# Side-chain swaps in a minibinder against a glyoxalase-like protein

The target was a glyoxalase-like domain-containing protein from Actinomycetes.

Target sequence: MANHWGGVTIDCIDVERVAAFWSVLLDRQRGPSQPGWVYLGQRGDPQPRLVFQPVKEPKHGKARLHLDVVVDDIAQVVALGGRFTGERHDYDEGVVVVMADPEEHEFCLAQYY

Starting minibinder: SASKKEINEMMIKLLERSDSEIAQSLKLYLETFGFSPVVISAGIKQLRKEGIDPEALDRVERLVNQ

Co-folded model of the target and the binder:
Amino acid sequence: MANHWGGVTIDCIDVERVAAFWSVLLDRQRGPSQPGWVYLGQRGDPQPRLVFQPVKEPKHGKARLHLDVVVDDIAQVVALGGRFTGERHDYDEGVVVVMADPEEHEFCLAQYY
Amino acid sequence: SASKKEINEMMIKLLERSDSEIAQSLKLYLETFGFSPVVISAGIKQLRKEGIDPEALDRVERLVNQ
Repeated sequence: MANHWGGVTIDCIDVERVAAFWSVLLDRQRGPSQPGWVYLGQRGDPQPRLVFQPVKEPKHGKARLHLDVVVDDIAQVVALGGRFTGERHDYDEGVVVVMADPEEHEFCLAQYY
Repeated sequence: SASKKEINEMMIKLLERSDSEIAQSLKLYLETFGFSPVVISAGIKQLRKEGIDPEALDRVERLVNQ
């Protein structure tokens, strides 16, 4: 028996708006989904799906999990959208910045040397 | 002609005049990382949509493209 990660679910008030942001950021297309939900990717893809689930409650406080997005150029991604929070971390192998998506879900952009 | 630092400061001052989250995010990037023609271009586009000081934006755009 082999368990595996199927995807990550992100709770959203406005599923279309948040999913559109992540679709552009990751260059990932919509897959099959149930009404009111959006899936980026599909079952069997080499990368886990992103699933955007409609909820009624807005986010409160800092997220306990962050997605890490590895990018070639942080400036290009900041110019395309999302909110740069001002948080920057420099490491020997690269730089990481903290972003917030359209519903303030925190995530990281990592640019490796 | 204007230096990259001077162009960056001009753009930061223009971005300060906007209340939008997008403009403030772009401003914060330029303050943190310095001159970036990609981020300045995004800032010009955003502030034009907002109708903020189009003559100053035209000037910054000319300086960046030289």

Every structure and every effect on binding described here came from computational prediction, and none was measured.

## 1. Candidate L28I

Compared with the starting design, the binder carrying L28I showed a loss of predicted affinity. Leu28, in the binder's second helix, had rested against target Phe84 and Gly86, whereas the variant could not be placed reliably. Isoleucine is just as hydrophobic but branches closer to the backbone, which may have suited this helical site less well. The starting design remained the parent sequence.

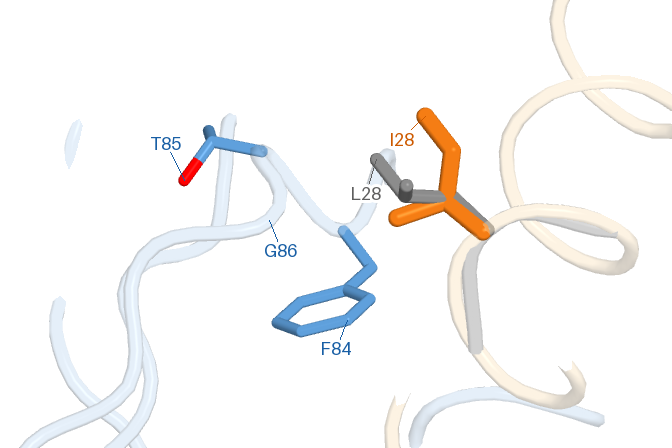
L28I laid onto the earlier pose beside target Phe84, Thr85 and Gly86, with the old side chain gray, the new one orange and target residues blue. Each close-up shows one of several predicted models, with close polar atoms joined by dashes; only those that persist from model to model count as bonds in the text.

## 2. Candidate F33L

With F33L, binding was predicted to be compromised. Binder Phe33, also in helix 2, had touched target Phe84, Arg88 and Val97, and leucine left the binding mode uncertain. A broad aromatic ring probably covered this patch better than a smaller, branched side chain could. The swap was dropped.

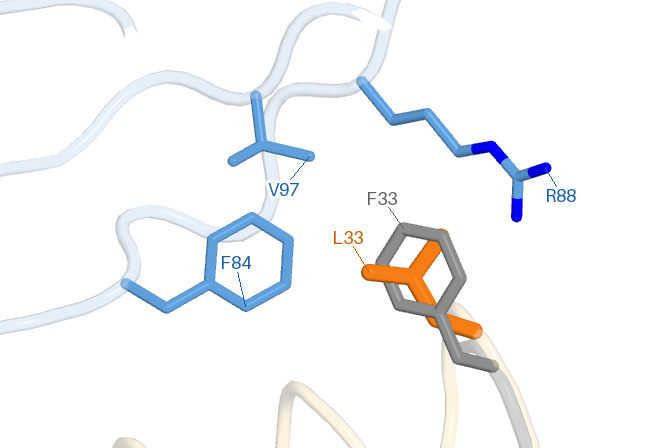
F33L beside target Phe84, Arg88 and Val97.

## 3. Candidate T32N

Swapping in T32N gave a much stronger predicted binder. Thr32 in helix 2 had leaned on target Phe84; Asn32 kept that contact and added a backbone hydrogen bond to target Arg88. Nearby, binder Tyr29 traded target Phe84 for Ile74, binder Val38 reached target Ala75, and binder Leu28 lost target Gly86.

The gain may have come from the new bond together with this resettling of the interface. T32N was carried into the parent sequence.

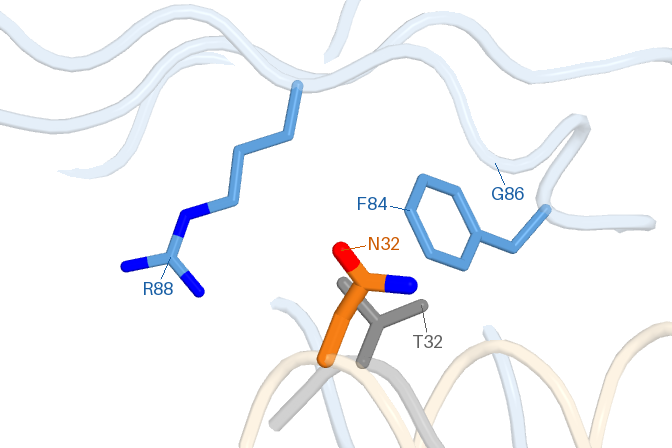
T32N with target Phe84, Gly86 and Arg88.

## 4. Candidate L26H

The computed effect of L26H was strongly unfavorable for binding. Leu26 in helix 2 had lain against target Val78, and the histidine variant yielded no dependable arrangement of the two proteins. Histidine is more polar than leucine, but the contact with Val78 alone did not explain so large a loss. The parent sequence was kept.

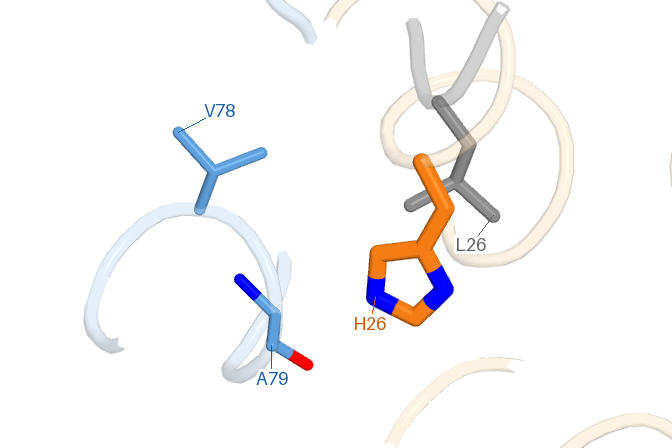
L26H near target Val78 and Ala79.

## 5. Candidate F33M

For F33M, the prediction was worse binding. In the parent sequence, binder Phe33 spanned target Phe84, Arg88, Val95 and Val97. Methionine still reached the arginine and the valines but lost Phe84, suggesting that a flexible hydrophobic chain could only partly stand in for a rigid ring. Phe33 stayed.

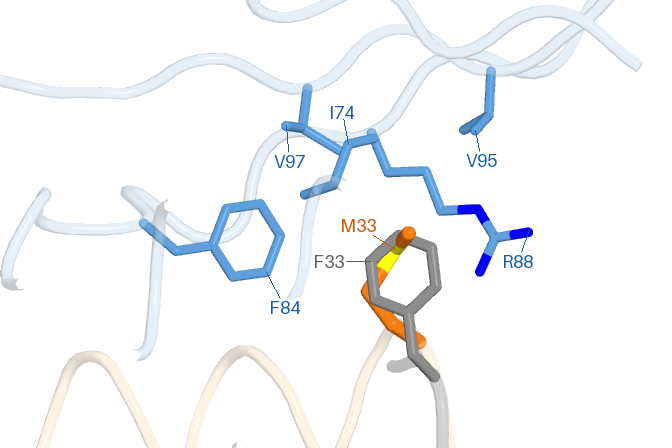
F33M among target Ile74, Phe84, Arg88, Val95 and Val97.

## 6. Candidate E21P

E21P made predicted binding stronger. Glu21 in helix 2 had held its negative charge close to that of target Glu104, while the uncharged Pro21 only grazed target Arg83. Relief of repulsion was a likely explanation, although proline's restriction of the backbone may also have contributed. E21P joined T32N in the parent sequence.

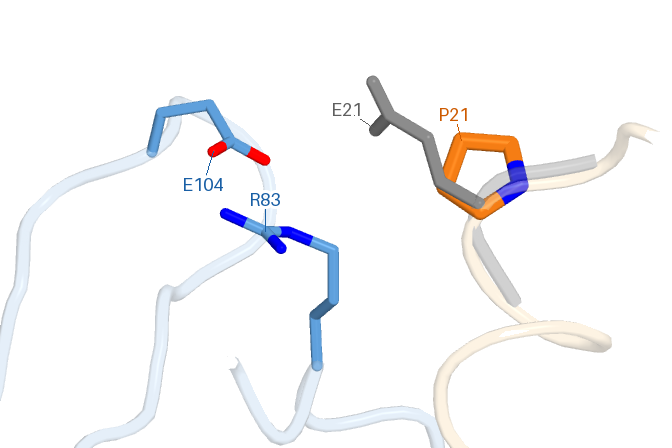
E21P with target Arg83 and Glu104.

## 7. Candidate S36M

Relative to the parent sequence, the binder carrying S36M showed a large loss of modelled affinity. Ser36, in a binder loop, had just brushed target Ala75, and with methionine no convincing complex emerged. The longer chain may have crowded the interface, or the loop may have relied on a small polar residue for its shape. The swap was discarded.

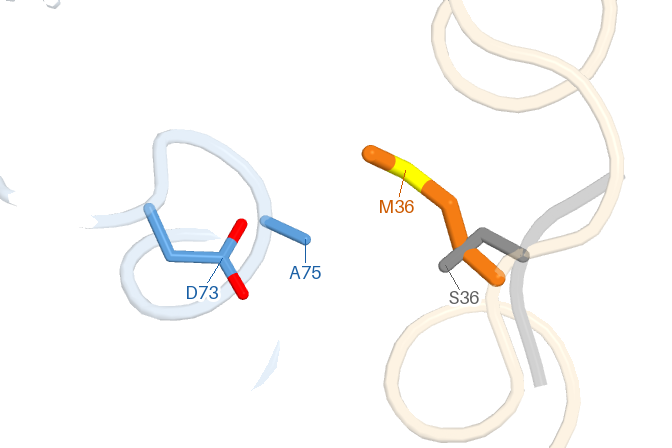
S36M near target Asp73 and Ala75.

## 8. Candidate N32I

With N32I, binding was expected to be severely compromised. Binder Asn32 had contacted target Phe84 and made a backbone hydrogen bond to Arg88. The variant docked differently, with Ile32 against target Arg17. Isoleucine, like the original threonine, branches at its first side-chain carbon, a shape that may have fitted poorly beside Phe84. Asn32 was retained.

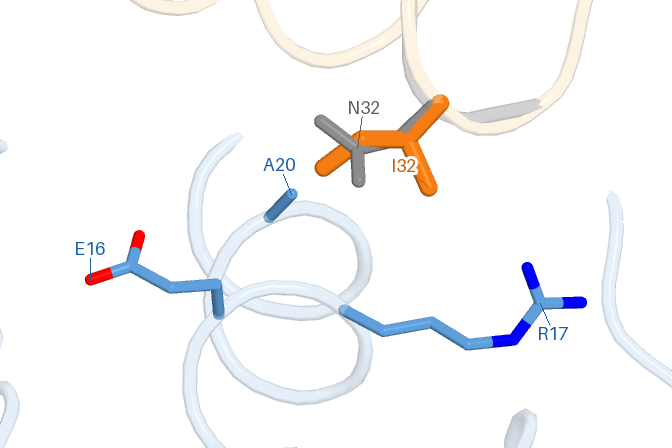
N32I with the old binder laid onto the new pose, near target Glu16, Arg17 and Ala20.

## 9. Candidate A2P

Swapping in A2P left an about equally good binder in the prediction. Position 2 lay in a loop at the binder's amino terminus, where neither alanine nor proline made lasting contact with the target. Stiffening the chain there apparently mattered little, and the swap was not carried forward.

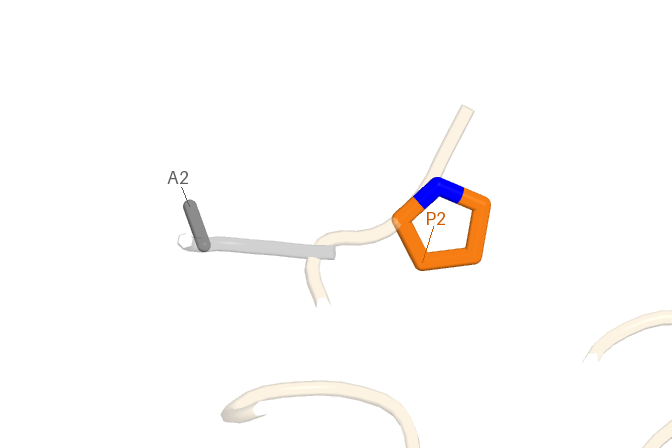
A2P with the old binder laid onto the new pose and no target residue close enough to draw.

## 10. Candidate L26H

On the current parent sequence, the computed effect of L26H was favorable for binding. Binder Leu26 had sat against target Val78; His26 only skimmed it, while Val39 in the binder's third helix gained a contact with that same valine. A small repacking around Val78 may have supplied the benefit.

The same swap had fared far worse in candidate 4, whose sequence differed only in lacking E21P. The contacts did not explain the reversal, but it showed that a predicted effect can depend on the surrounding sequence. L26H was carried forward with E21P and T32N.

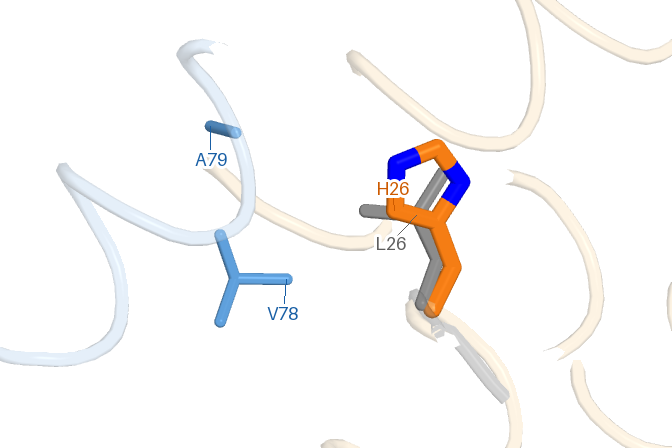
L26H beside target Val78 and Ala79.

## 11. Candidate S41K

For S41K, the prediction was essentially no difference in binding. Neither serine nor lysine at this helix 3 position engaged the target consistently, so the added positive charge presumably found no partner. The parent sequence kept Ser41.

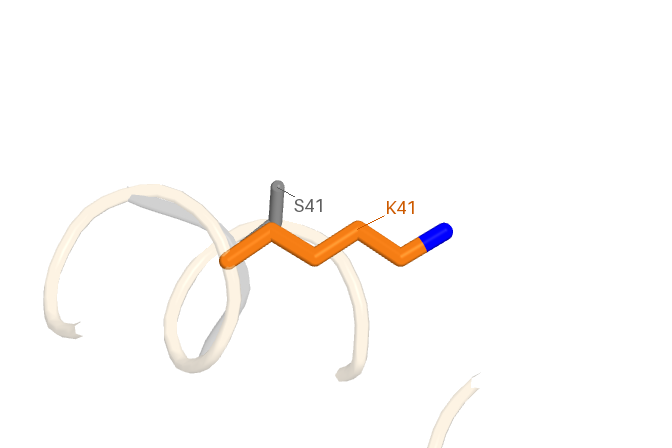
S41K, with no target residue near enough to be shown.

## 12. Candidate V39L

V39L made modelled binding weaker. Valine and leucine at this helix 3 position both met target Ala75 and Val78, so the contacts did not account for the loss. Leucine's extra length reached no new partner and may have fitted less snugly against the target helix. Val39 stayed.

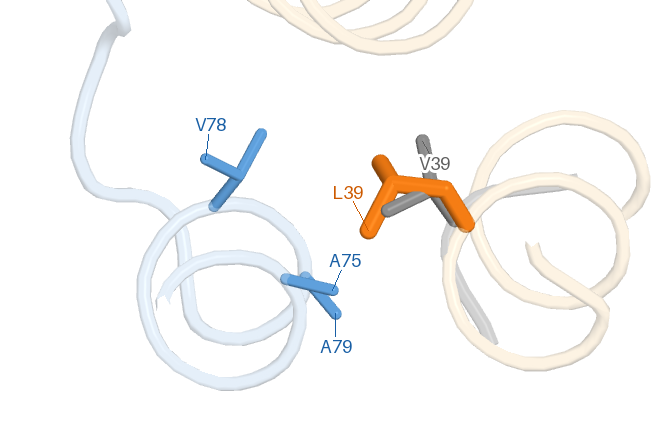
V39L against target Ala75, Val78 and Ala79.

## 13. Candidate Y29V

Compared with the parent sequence, the binder carrying Y29V showed a steep fall in predicted affinity. Tyr29 in helix 2 had covered target Ile74, Ala75 and Val78. Valine kept Ala75 and Val78 and picked up Phe84, but no longer reached Ile74.

The losses spread: binder Ile22 parted from target Gly81, binder Phe33 from target Phe84, and binder Val38 from target Ala75. The large tyrosine ring therefore seemed to help seat the whole interface. The swap was rejected.

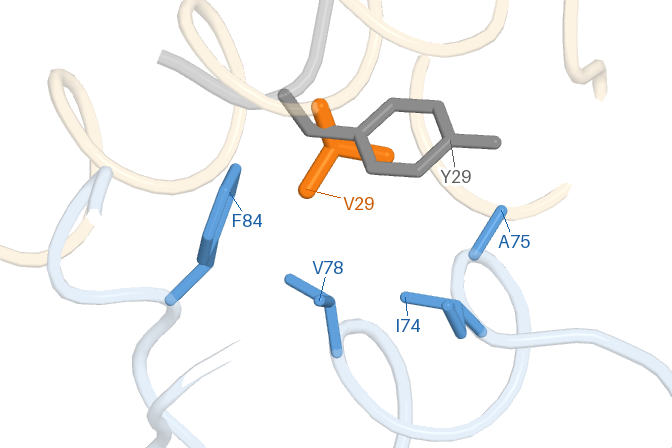
Y29V with target Ile74, Ala75, Val78 and Phe84.

## 14. Candidate Y29P

With Y29P, binding was predicted to be badly impaired. Binder Tyr29 had lain across target Ile74, Ala75 and Val78, but the proline variant found no trustworthy placement. Like valine, proline removed the aromatic ring. It also lacks the backbone amide hydrogen needed within a helix, so it may have distorted helix 2 as well. Tyr29 was kept.

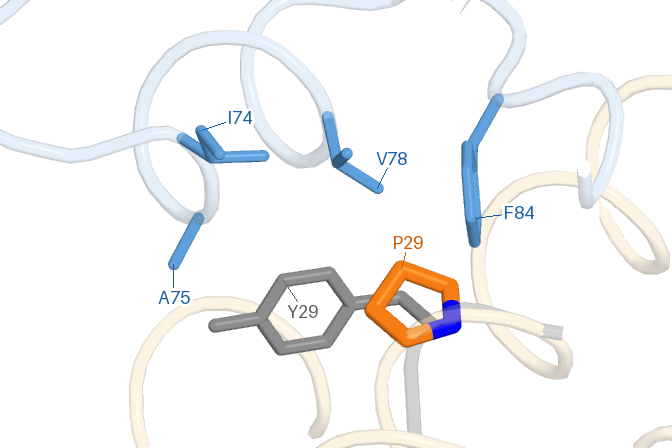
Y29P laid onto the earlier pose, beside target Ile74, Ala75, Val78 and Phe84.

## 15. Candidate N32F

Swapping in N32F left a weaker predicted binder. Phe32 preserved both the contact with target Phe84 and the backbone hydrogen bond to Arg88, and it added packing against Gly86 and Arg88. The contacts thus offered no clear reason for the loss, though the bulky ring may have been harder to accommodate than a compact polar amide. Asn32 remained.

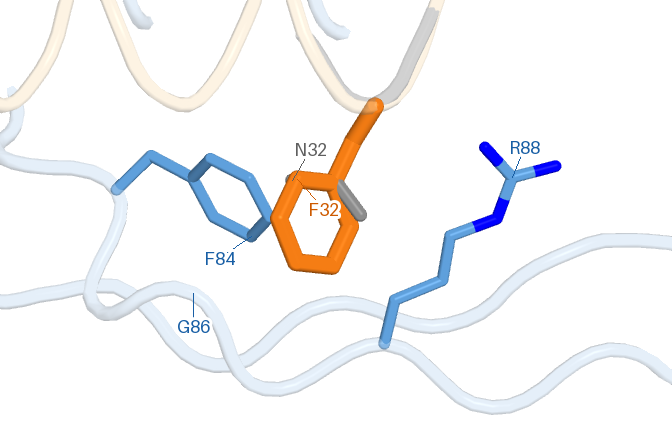
N32F beside target Phe84, Gly86 and Arg88.

## 16. Candidate I22R

The modelled effect of I22R was highly unfavorable for binding. Ile22 in helix 2 had rested on Gly81 in a target loop, and arginine did the same, leaving the drop unexplained by contacts. One possibility was that holding a charged group against glycine cost it hydration without supplying an opposite charge. The swap was dropped.

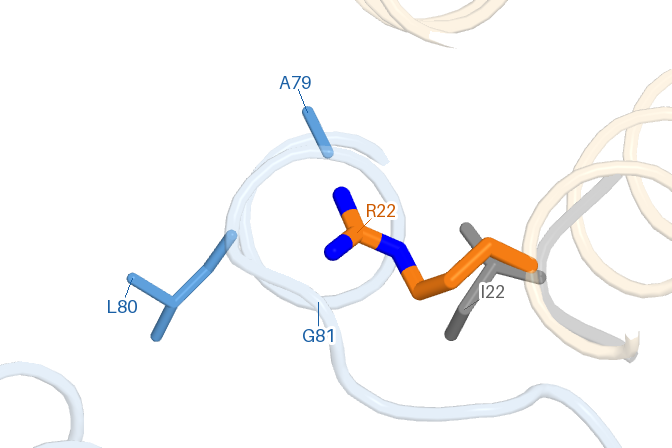
I22R near target Ala79, Leu80 and Gly81.

## 17. Candidate F33D

For F33D, the prediction was far worse binding. Binder Phe33 had bridged target Phe84, Arg88, Val95 and Val97, and with aspartate the binder's position became uncertain. Although aspartate can pair with arginine, a short charged side chain probably could not replace the ring on this largely hydrophobic patch. The parent sequence was unchanged.

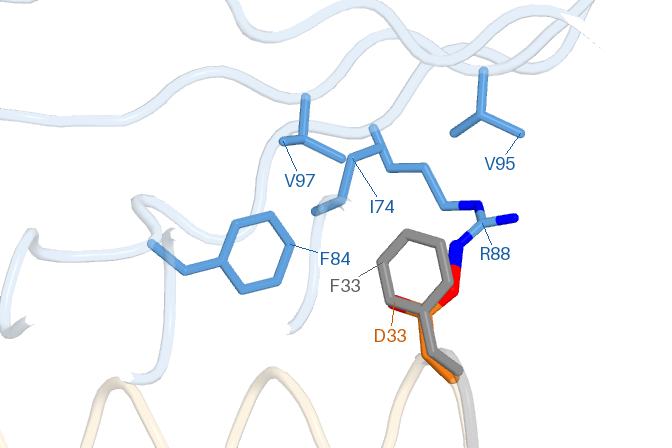
F33D among target Ile74, Phe84, Arg88, Val95 and Val97.

## The resulting design and the target's preferences

The best design was candidate 10, which combined E21P, L26H and T32N. It was predicted to bind far better than the starting design, and its interface was modelled with confidence.

Final sequence: SASKKEINEMMIKLLERSDSPIAQSHKLYLENFGFSPVVISAGIKQLRKEGIDPEALDRVERLVNQ

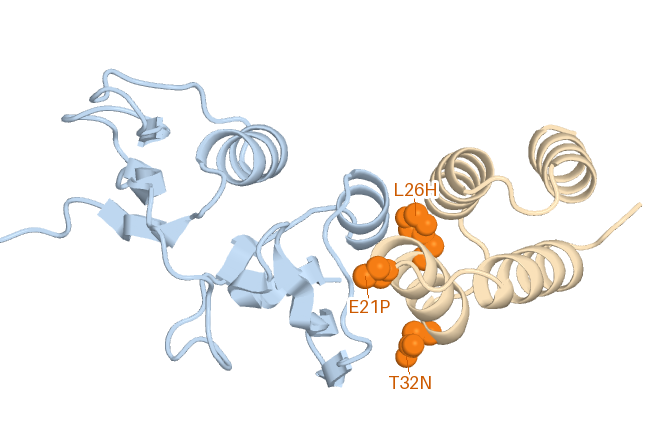
The whole final complex, with the target pale blue, the binder pale orange and the side chains that differ from the start as orange spheres.

The predictions favored a largely hydrophobic face built from binder helices 2 and 3, with aromatic rings at positions 29 and 33. Tyr29 lay on target Ile74, Ala75 and Val78, and Phe33 covered target Phe84, Arg88, Val95 and Val97. From helix 3, the small side chains of Val38, Val39 and Ala42 met the target helix at Ala75, Gln76, Val78 and Ala79, although only position 39 among these was varied.

Along the target's loop, the predictions favored nonpolar Ile22 on target Gly81 and Leu28 on target Phe84. Binder Ser25, never swapped, touched target Arg83 and hydrogen bonded to the backbone of Phe84. Compact, polar asparagine did best at binder position 32, beside target Phe84 and Arg88. Proline was preferred to glutamate at position 21, and histidine was preferred at 26 only once that proline was present.

The predictions argued against replacing either aromatic ring with a smaller or nonaromatic side chain, branching close to the backbone at 28 or 32, and adding bulk at 32, 36 or 39. They also disfavored arginine at 22, aspartate at 33 and an acidic side chain near target Glu104.